The target is a HIRAN domain-containing protein from Bacteroidota.

Target sequence: MKTTKRHFLHFDIAGFTYWDGCEVLQELKVGTTLTLVRENDNQFDAYAVAIYFGDHKLGFIPRGENHQISKFLELGHSDLFETRINRLSPEENPENQVGVIVYLKAKTTKVE

Starting binder sequence: GSLDENSPEAQFEAIKKYLSPEFLEKYSDEELKKLFEKFMEEKLGGQFKEKKYQKRIAKAFEEYVEEKKKEAQ

Modelled complex:
């Protein structure tokens, strides 16, 4: 079996209901691809990583779980990661409504 | 320019107008500023730049403060 990606991190989106999440909830599905964006100027968290669906901010990677990804993004390695929704639980508390998996992608076969 | 709009102080002032008068009478500004910094760090992990988030964040902050005060009982 060829390995094309590995599980790297999973978490619930922090702050999902405080940003644009409720506006786009109907469009979100298990498997939806999300974008991670480091907030270089964030004075509350030096390692802050925001999560987007298109132009819509959904929240952040929880503070205690963002250090490794933040460092890779800071150095321009955003293409190492594939980020997807793996759980939607709209009846749960705001902090537990959207689960996310980040995968670490294999290098392209062309390099070989 | 000369004003740091992303500072914790500026962001607290931006949401203050959406806090209920009753809530503002209960707590001093100094106490609320300290709690707001903790709230942004613990719950949101981020700053806001767009005005559209201010009202939602203010409501969430009031709930956070009330929750923290219950824990102190």
């Amino acid at each position: 079996m060829k390995t094309t990606k590995r599980h790297f991190l999973h978490f619930d989106i922090a702050g999902f209901t405080y940003w644009d999440g409720c506006e786009v909830l109907q469009e979100l599905k298990v498997g939806t691809t999300l974008t991670l964006v480091r907030e270089n100027d964030n004075q509350f968290d030096a390692y802050a990583v925001a999560i987007y669906f298109g132009d819509h901010k959904l929240g952040f990677i929880p503070r205690g779980e963002n250090h490794q990804i933040s460092k890779f993004l800071e150095l321009g390695h955003s293409d190492l990661f594939e980020t997807r929704i793996n759980r939607l639980s709209p009846e749960e508390n705001p902090e537990n409504q959207v689960g996310v998996i980040v995968y670490l992608k294999a290098k392209t076969t062309k390099v070989e | 320019g000369s004003l740091d709009e992303n500072s914790p102080e500026a962001q607290f002032e931006a949401i203050k107008k959406y806090l209920s008068p009753e809530f503002l009478e209960k707590y001093s500004d100094e106490e609320l500023k300290k709690l707001f910094e903790k709230f942004m760090e613990e719950k949101l992990g981020g700053q806001f730049k767009e005005k559209k988030y201010q009202k939602r964040i203010a409501k969430a902050f009031e709930e956070y403060v009330e929750e923290k005060k219950k824990e102190a009982q």

Every structure and outcome here reflects how a prediction model sees the interface, and none comes from an experiment.

## Variant 1: positions 6 and 47

Mutating the binder from N to D at position 6 and Q to G at position 47 is predicted to destabilize the complex. In the parent sequence, both residues hydrogen-bond to target D41, and binder Q47 also rests against target N42 and F44. The variant has no reliable pose, perhaps because glycine removes that side chain while aspartate repels D41. The starting binder remains the parent sequence.

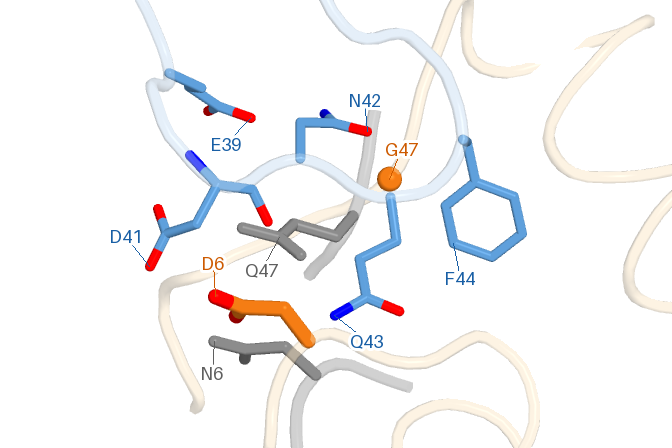
Q to G at position 47 and N to D at position 6, with old side chains gray, new ones orange, and target residues including D41, N42 and F44 blue. Dashes in these pictures mark polar contacts in a single prediction; only those that persist from model to model count as bonds in the text.

## Variant 2: positions 47 and 60

With Q to M at position 47 and A to L at position 60, predicted affinity is lower, and neither is kept. No clear binding mode emerges. Methionine cannot reproduce the glutamine's hydrogen bond to target D41, and leucine may crowd target Y18, which binder A60 touches.

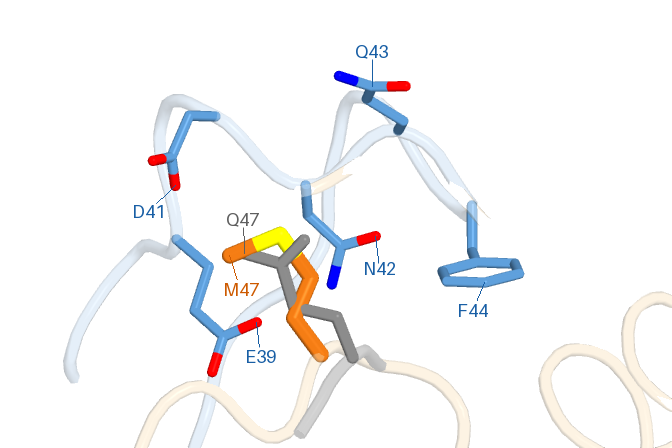
Q to M at position 47, near target D41, N42 and F44.

## Variant 3: positions 47 and 53

Q to G at position 47 and Y to N at position 53 reduce predicted binding and are dropped. Binder Y53 lies against target W19 and hydrogen-bonds to target D20. Removing its ring along with the binder's Q47 side chain plausibly weakens two patches, leaving the placement uncertain.

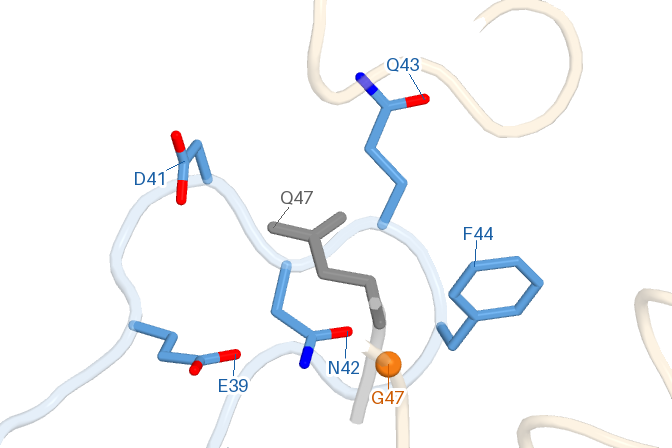
Q to G at position 47, beside target D41, N42 and F44.

## Variant 4: positions 46 and 56

G to P at position 46 with R to N at position 56 is predicted to destabilize the complex, so the parent sequence stands. Binder R56 reaches from helix 4 to target Y18 and the backbone of target W19. Asparagine is probably too short for this, and proline may strain the loop, though there is no dependable pose to check.

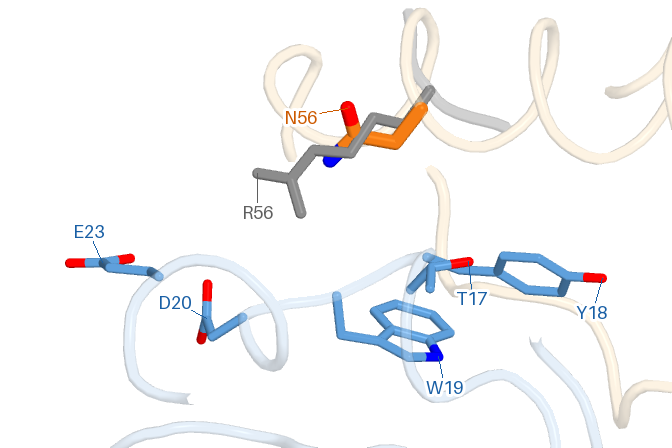
R to N at position 56, with target Y18, W19 and E23.

## Variant 5: positions 46 and 60

For G to L at position 46 and A to F at position 60, predicted binding is reduced, and both are discarded. Binder G46 grazes target N42, F44 and F60, while binder A60 meets target Y18. The variant's pose is unresolved, possibly because these sites lack room for bulky side chains.

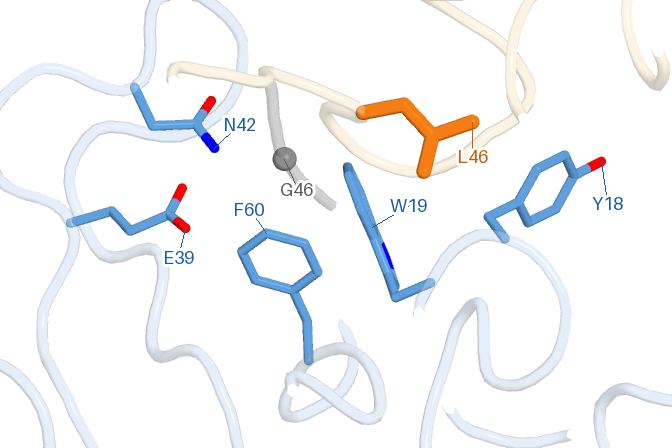
G to L at position 46, among target W19, N42 and F60.

## Variant 6: positions 4 and 11

D to E at position 4 and Q to I at position 11 lower predicted affinity and are not retained. Binder D4 hydrogen-bonds to target Q43, and binder Q11 leans on target F44 from helix 1. Branched isoleucine may fit that ring poorly, but the variant gives no trustworthy contacts to compare.

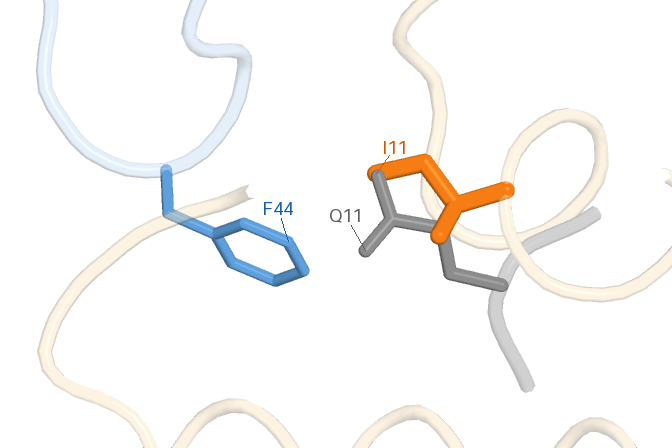
Q to I at position 11, next to target F44.

## Variant 7: positions 4 and 49

Combining D to N at position 4 with K to R at position 49 reduces predicted binding, and neither carries forward. In the parent sequence, these loop residues form a hydrogen bond to target Q43 and a salt bridge to target D41, respectively. Both replacements could do the same, so the contacts do not explain the loss of a defined pose.

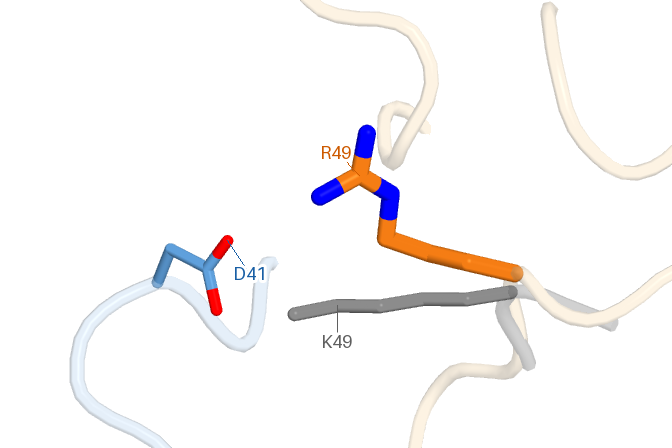
K to R at position 49, beside target D41.

## Variant 8: positions 36 and 41

F to V at position 36 and E to L at position 41 are predicted to destabilize the complex and are set aside. In binder helix 3, F36 brushes target F44, while E41 lies against target F44 and R63. The variant is not placed reliably. Valine may support the helix less well, or leucine may be a poor neighbour for charged R63.

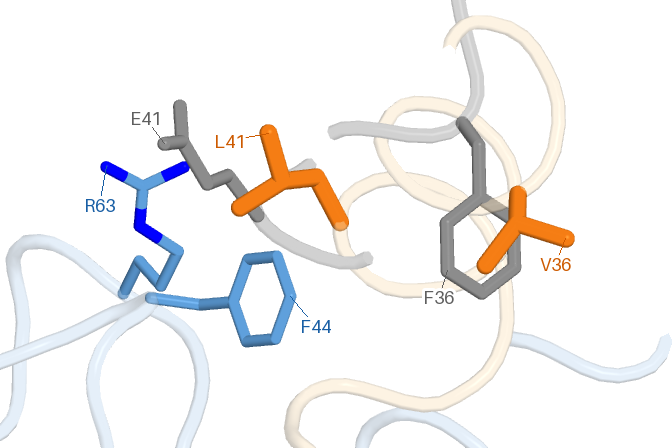
E to L at position 41 and F to V at position 36, with target F44 and R63.

## Variant 9: positions 49 and 53

After K to R at position 49 and Y to D at position 53, predicted affinity is lower, and the parent sequence stays. Arginine could preserve the salt bridge to target D41, but aspartate removes the ring against target W19 and brings negative charge near target D20. That may account for the uncertain pose.

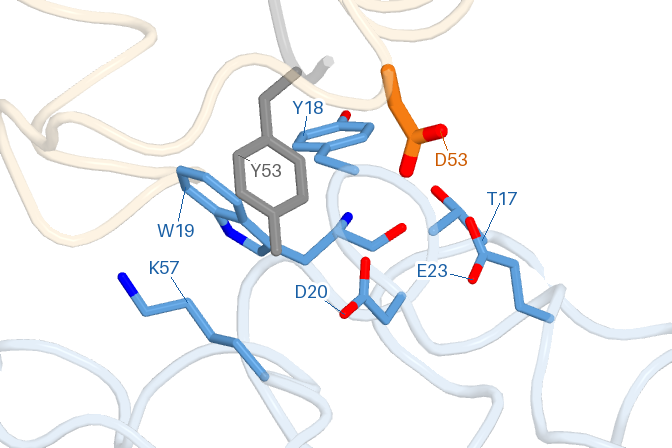
Y to D at position 53, near target W19 and D20.

## Variant 10: positions 46 and 47

G to N at position 46 and Q to K at position 47 reduce predicted binding and are rejected. Although lysine could pair with target D41, no convincing pose appears. The binder loop may depend on glycine's flexibility, glutamine's hydrogen bonding, or both.

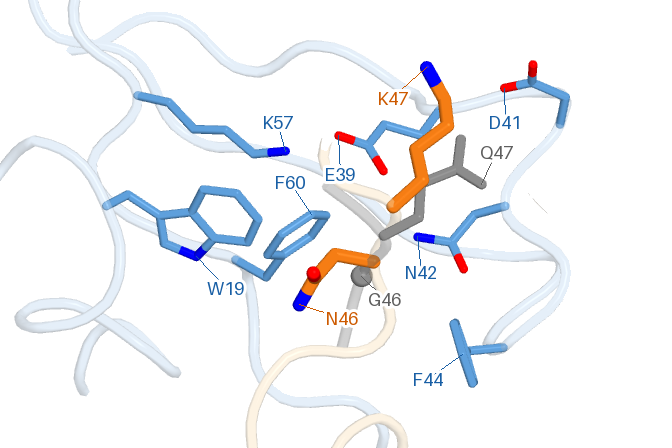
Q to K at position 47 and G to N at position 46, with target D41, N42 and F44.

## Variant 11: positions 49 and 53

K to W at position 49 with Y to V at position 53 lowers predicted affinity, and neither is adopted. The new contacts are undetermined, but tryptophan cannot form the salt bridge to target D41. Valine probably covers less of target W19 and has no hydroxyl for target D20.

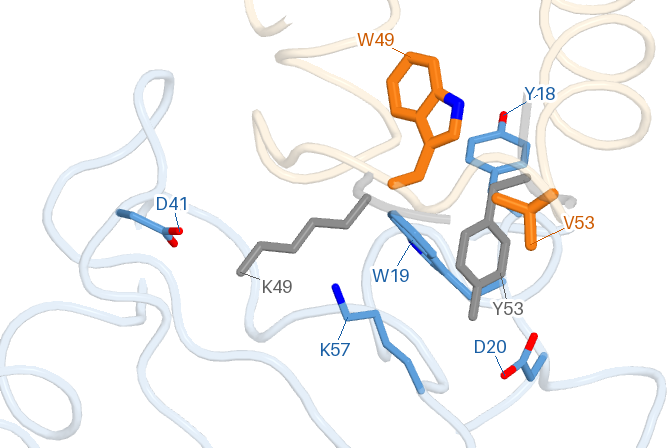
Y to V at position 53 and K to W at position 49, with target W19, D20 and D41.

## Variant 12: positions 41 and 60

E to K at position 41 and A to G at position 60 are predicted to stabilize the complex, and this variant becomes the parent sequence. Binder K41 still lies against target F44 and R63, G60 only skims target Y18, and binder F36 now settles against target F44.

Better packing around F44 may outweigh the positive charge placed near R63. Charge pairing alone would not anticipate this result, and neither mutation can be credited separately.

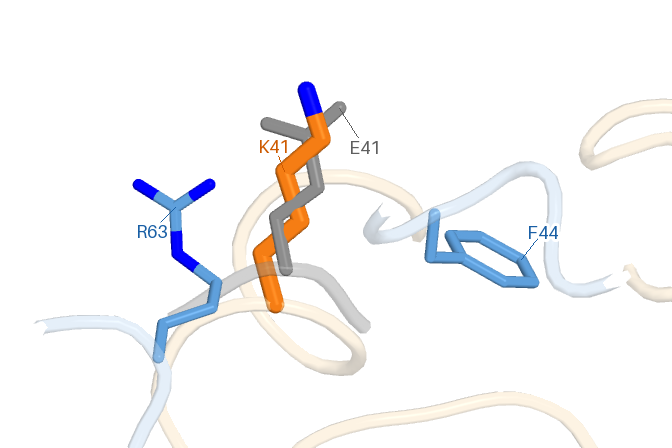
E to K at position 41, beside target F44 and R63.

## Variant 13: positions 47 and 48

With Q to R at position 47 and F to Y at position 48, predicted binding is essentially unchanged, so the parent sequence is retained. Binder R47 keeps the packing against target N42 and F44 and trades hydrogen bonds for salt bridges to target E39 and D41. It also approaches positively charged target K57, so gains and costs may cancel. Binder Y48 meets target W19 as phenylalanine does.

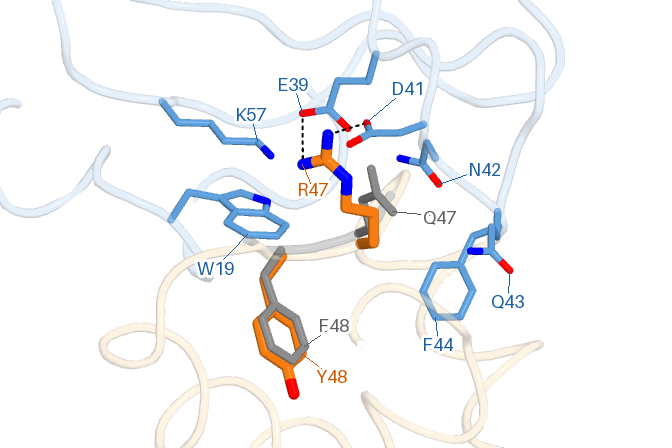
Q to R at position 47 and F to Y at position 48, with target W19, E39, D41 and K57.

## Variant 14: positions 6 and 43

N to E at position 6 and K to Y at position 43 lower predicted affinity and are dropped. In the parent sequence, binder N6 lightly contacts target D41 and Q43, and binder K43 shares a backbone hydrogen bond with target G15. With the pose unsettled, charge offers a tentative explanation: glutamate may repel D41, and tyrosine gives up a positive charge near target E95.

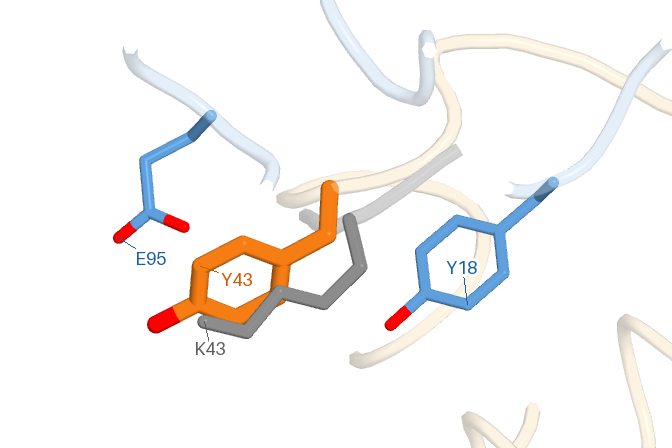
K to Y at position 43, with target Y18 and E95.

## Variant 15: positions 4 and 44

For D to E at position 4 and L to I at position 44, predicted affinity is higher, and both enter the parent sequence. Binder I44 keeps leucine's packing against target Y18 and W19 and adds a backbone hydrogen bond to W19. This may compensate for two losses, the bond from binder position 4 to target Q43 and the packing of binder F36 against target F44.

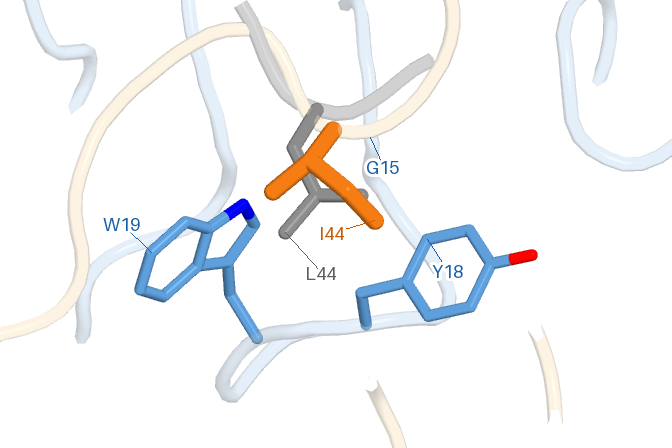
L to I at position 44, near target G15, Y18 and W19.

## Variant 16: positions 4 and 48

E to D at position 4 and F to P at position 48 greatly improve predicted binding, giving a new parent sequence. Binder position 4 has no persistent target contact before or after, and P48 keeps the contact with target W19. Binder G45 gains a backbone hydrogen bond to target N42, while binder Q47 loses a bond to target D41 but still engages its backbone.

Proline may hold the loop in a shape that suits the target, although it is not tested apart from the reversion at position 4.

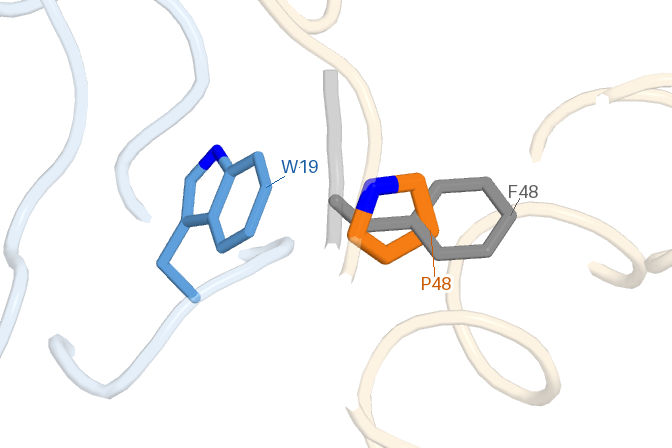
F to P at position 48, beside target W19.

## Variant 17: positions 40 and 47

M to K at position 40 and Q to F at position 47 are predicted to destabilize the complex severely and are discarded. Binder K40 still contacts target F44. Binder F47, however, only grazes target W19, giving up glutamine's bonds to the backbone of target D41 and Q43 and its packing against target N42 and F44.

Binder P8 and Q11 also leave F44, and binder K52 loses its salt bridge to target D20. A new bond from binder R56 to the backbone of target T17 apparently cannot offset this wider disruption.

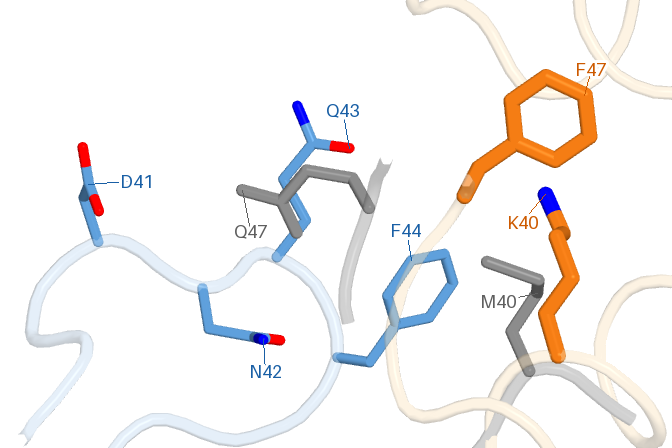
Q to F at position 47 and M to K at position 40, with target D41, N42, Q43 and F44.

## Variant 18: positions 41 and 46

With K to E at position 41 and G to I at position 46, predicted affinity is far lower, and neither is kept. Binder K41 contacts target F44 and R63, while G46 sits close to target W19, N42, F44 and F60. The variant has no credible pose. Since the starting binder docks with E41, crowding by isoleucine is a plausible cause, though the reversion may contribute.

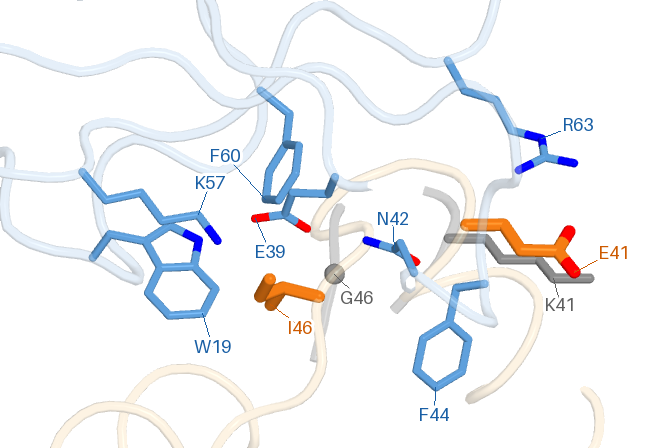
G to I at position 46 and K to E at position 41, with target W19, N42, F44, F60 and R63.

## What the predictions favor

Variant 16 is the best design overall, with far higher predicted affinity than the start. It carries E to K at position 41, L to I at position 44, F to P at position 48 and A to G at position 60.

Final binder sequence: GSLDENSPEAQFEAIKKYLSPEFLEKYSDEELKKLFEKFMKEKIGGQPKEKKYQKRIAKGFEEYVEEKKKEAQ

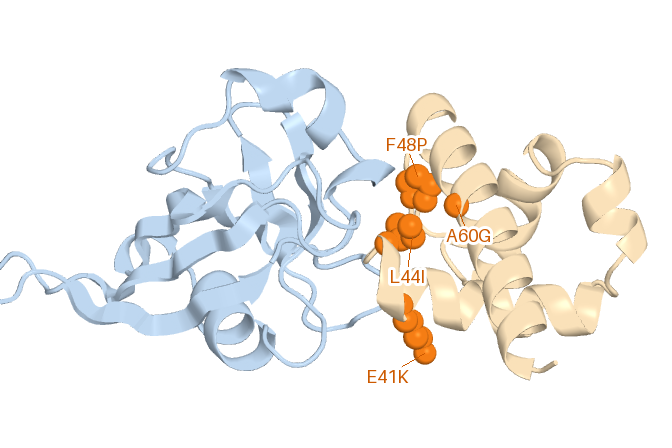
The final complex, with the target pale blue, the binder pale orange and side chains that differ from the start as orange spheres.

The predictions favor covering the target's aromatic residues. Binder P8, Q11, M40, K41 and Q47 gather around target F44, while binder F39, I44, P48, Y53, R56 and I57 cover target Y18 and W19. Positive binder residues K43, K52 and R56 pair with target E95, D20 and E23, respectively.

In and around the binder's central loop, the favored combination is lysine at 41, branched hydrophobic isoleucine at 44, glycine at 46, a long polar side chain at 47 and proline at 48. Glutamine suits position 47, and a variant with arginine there fares about as well. In helix 4, the predictions favor tyrosine at 53, arginine at 56 and a very small residue at 60.

Because the mutations come in pairs, single-position lessons are inferences. Within that limit, the predictions argue against enlarging binder positions 46 or 60, placing glycine, lysine or a hydrophobic residue at 47, removing the ring at 53, or putting an acid at 6, near target D41.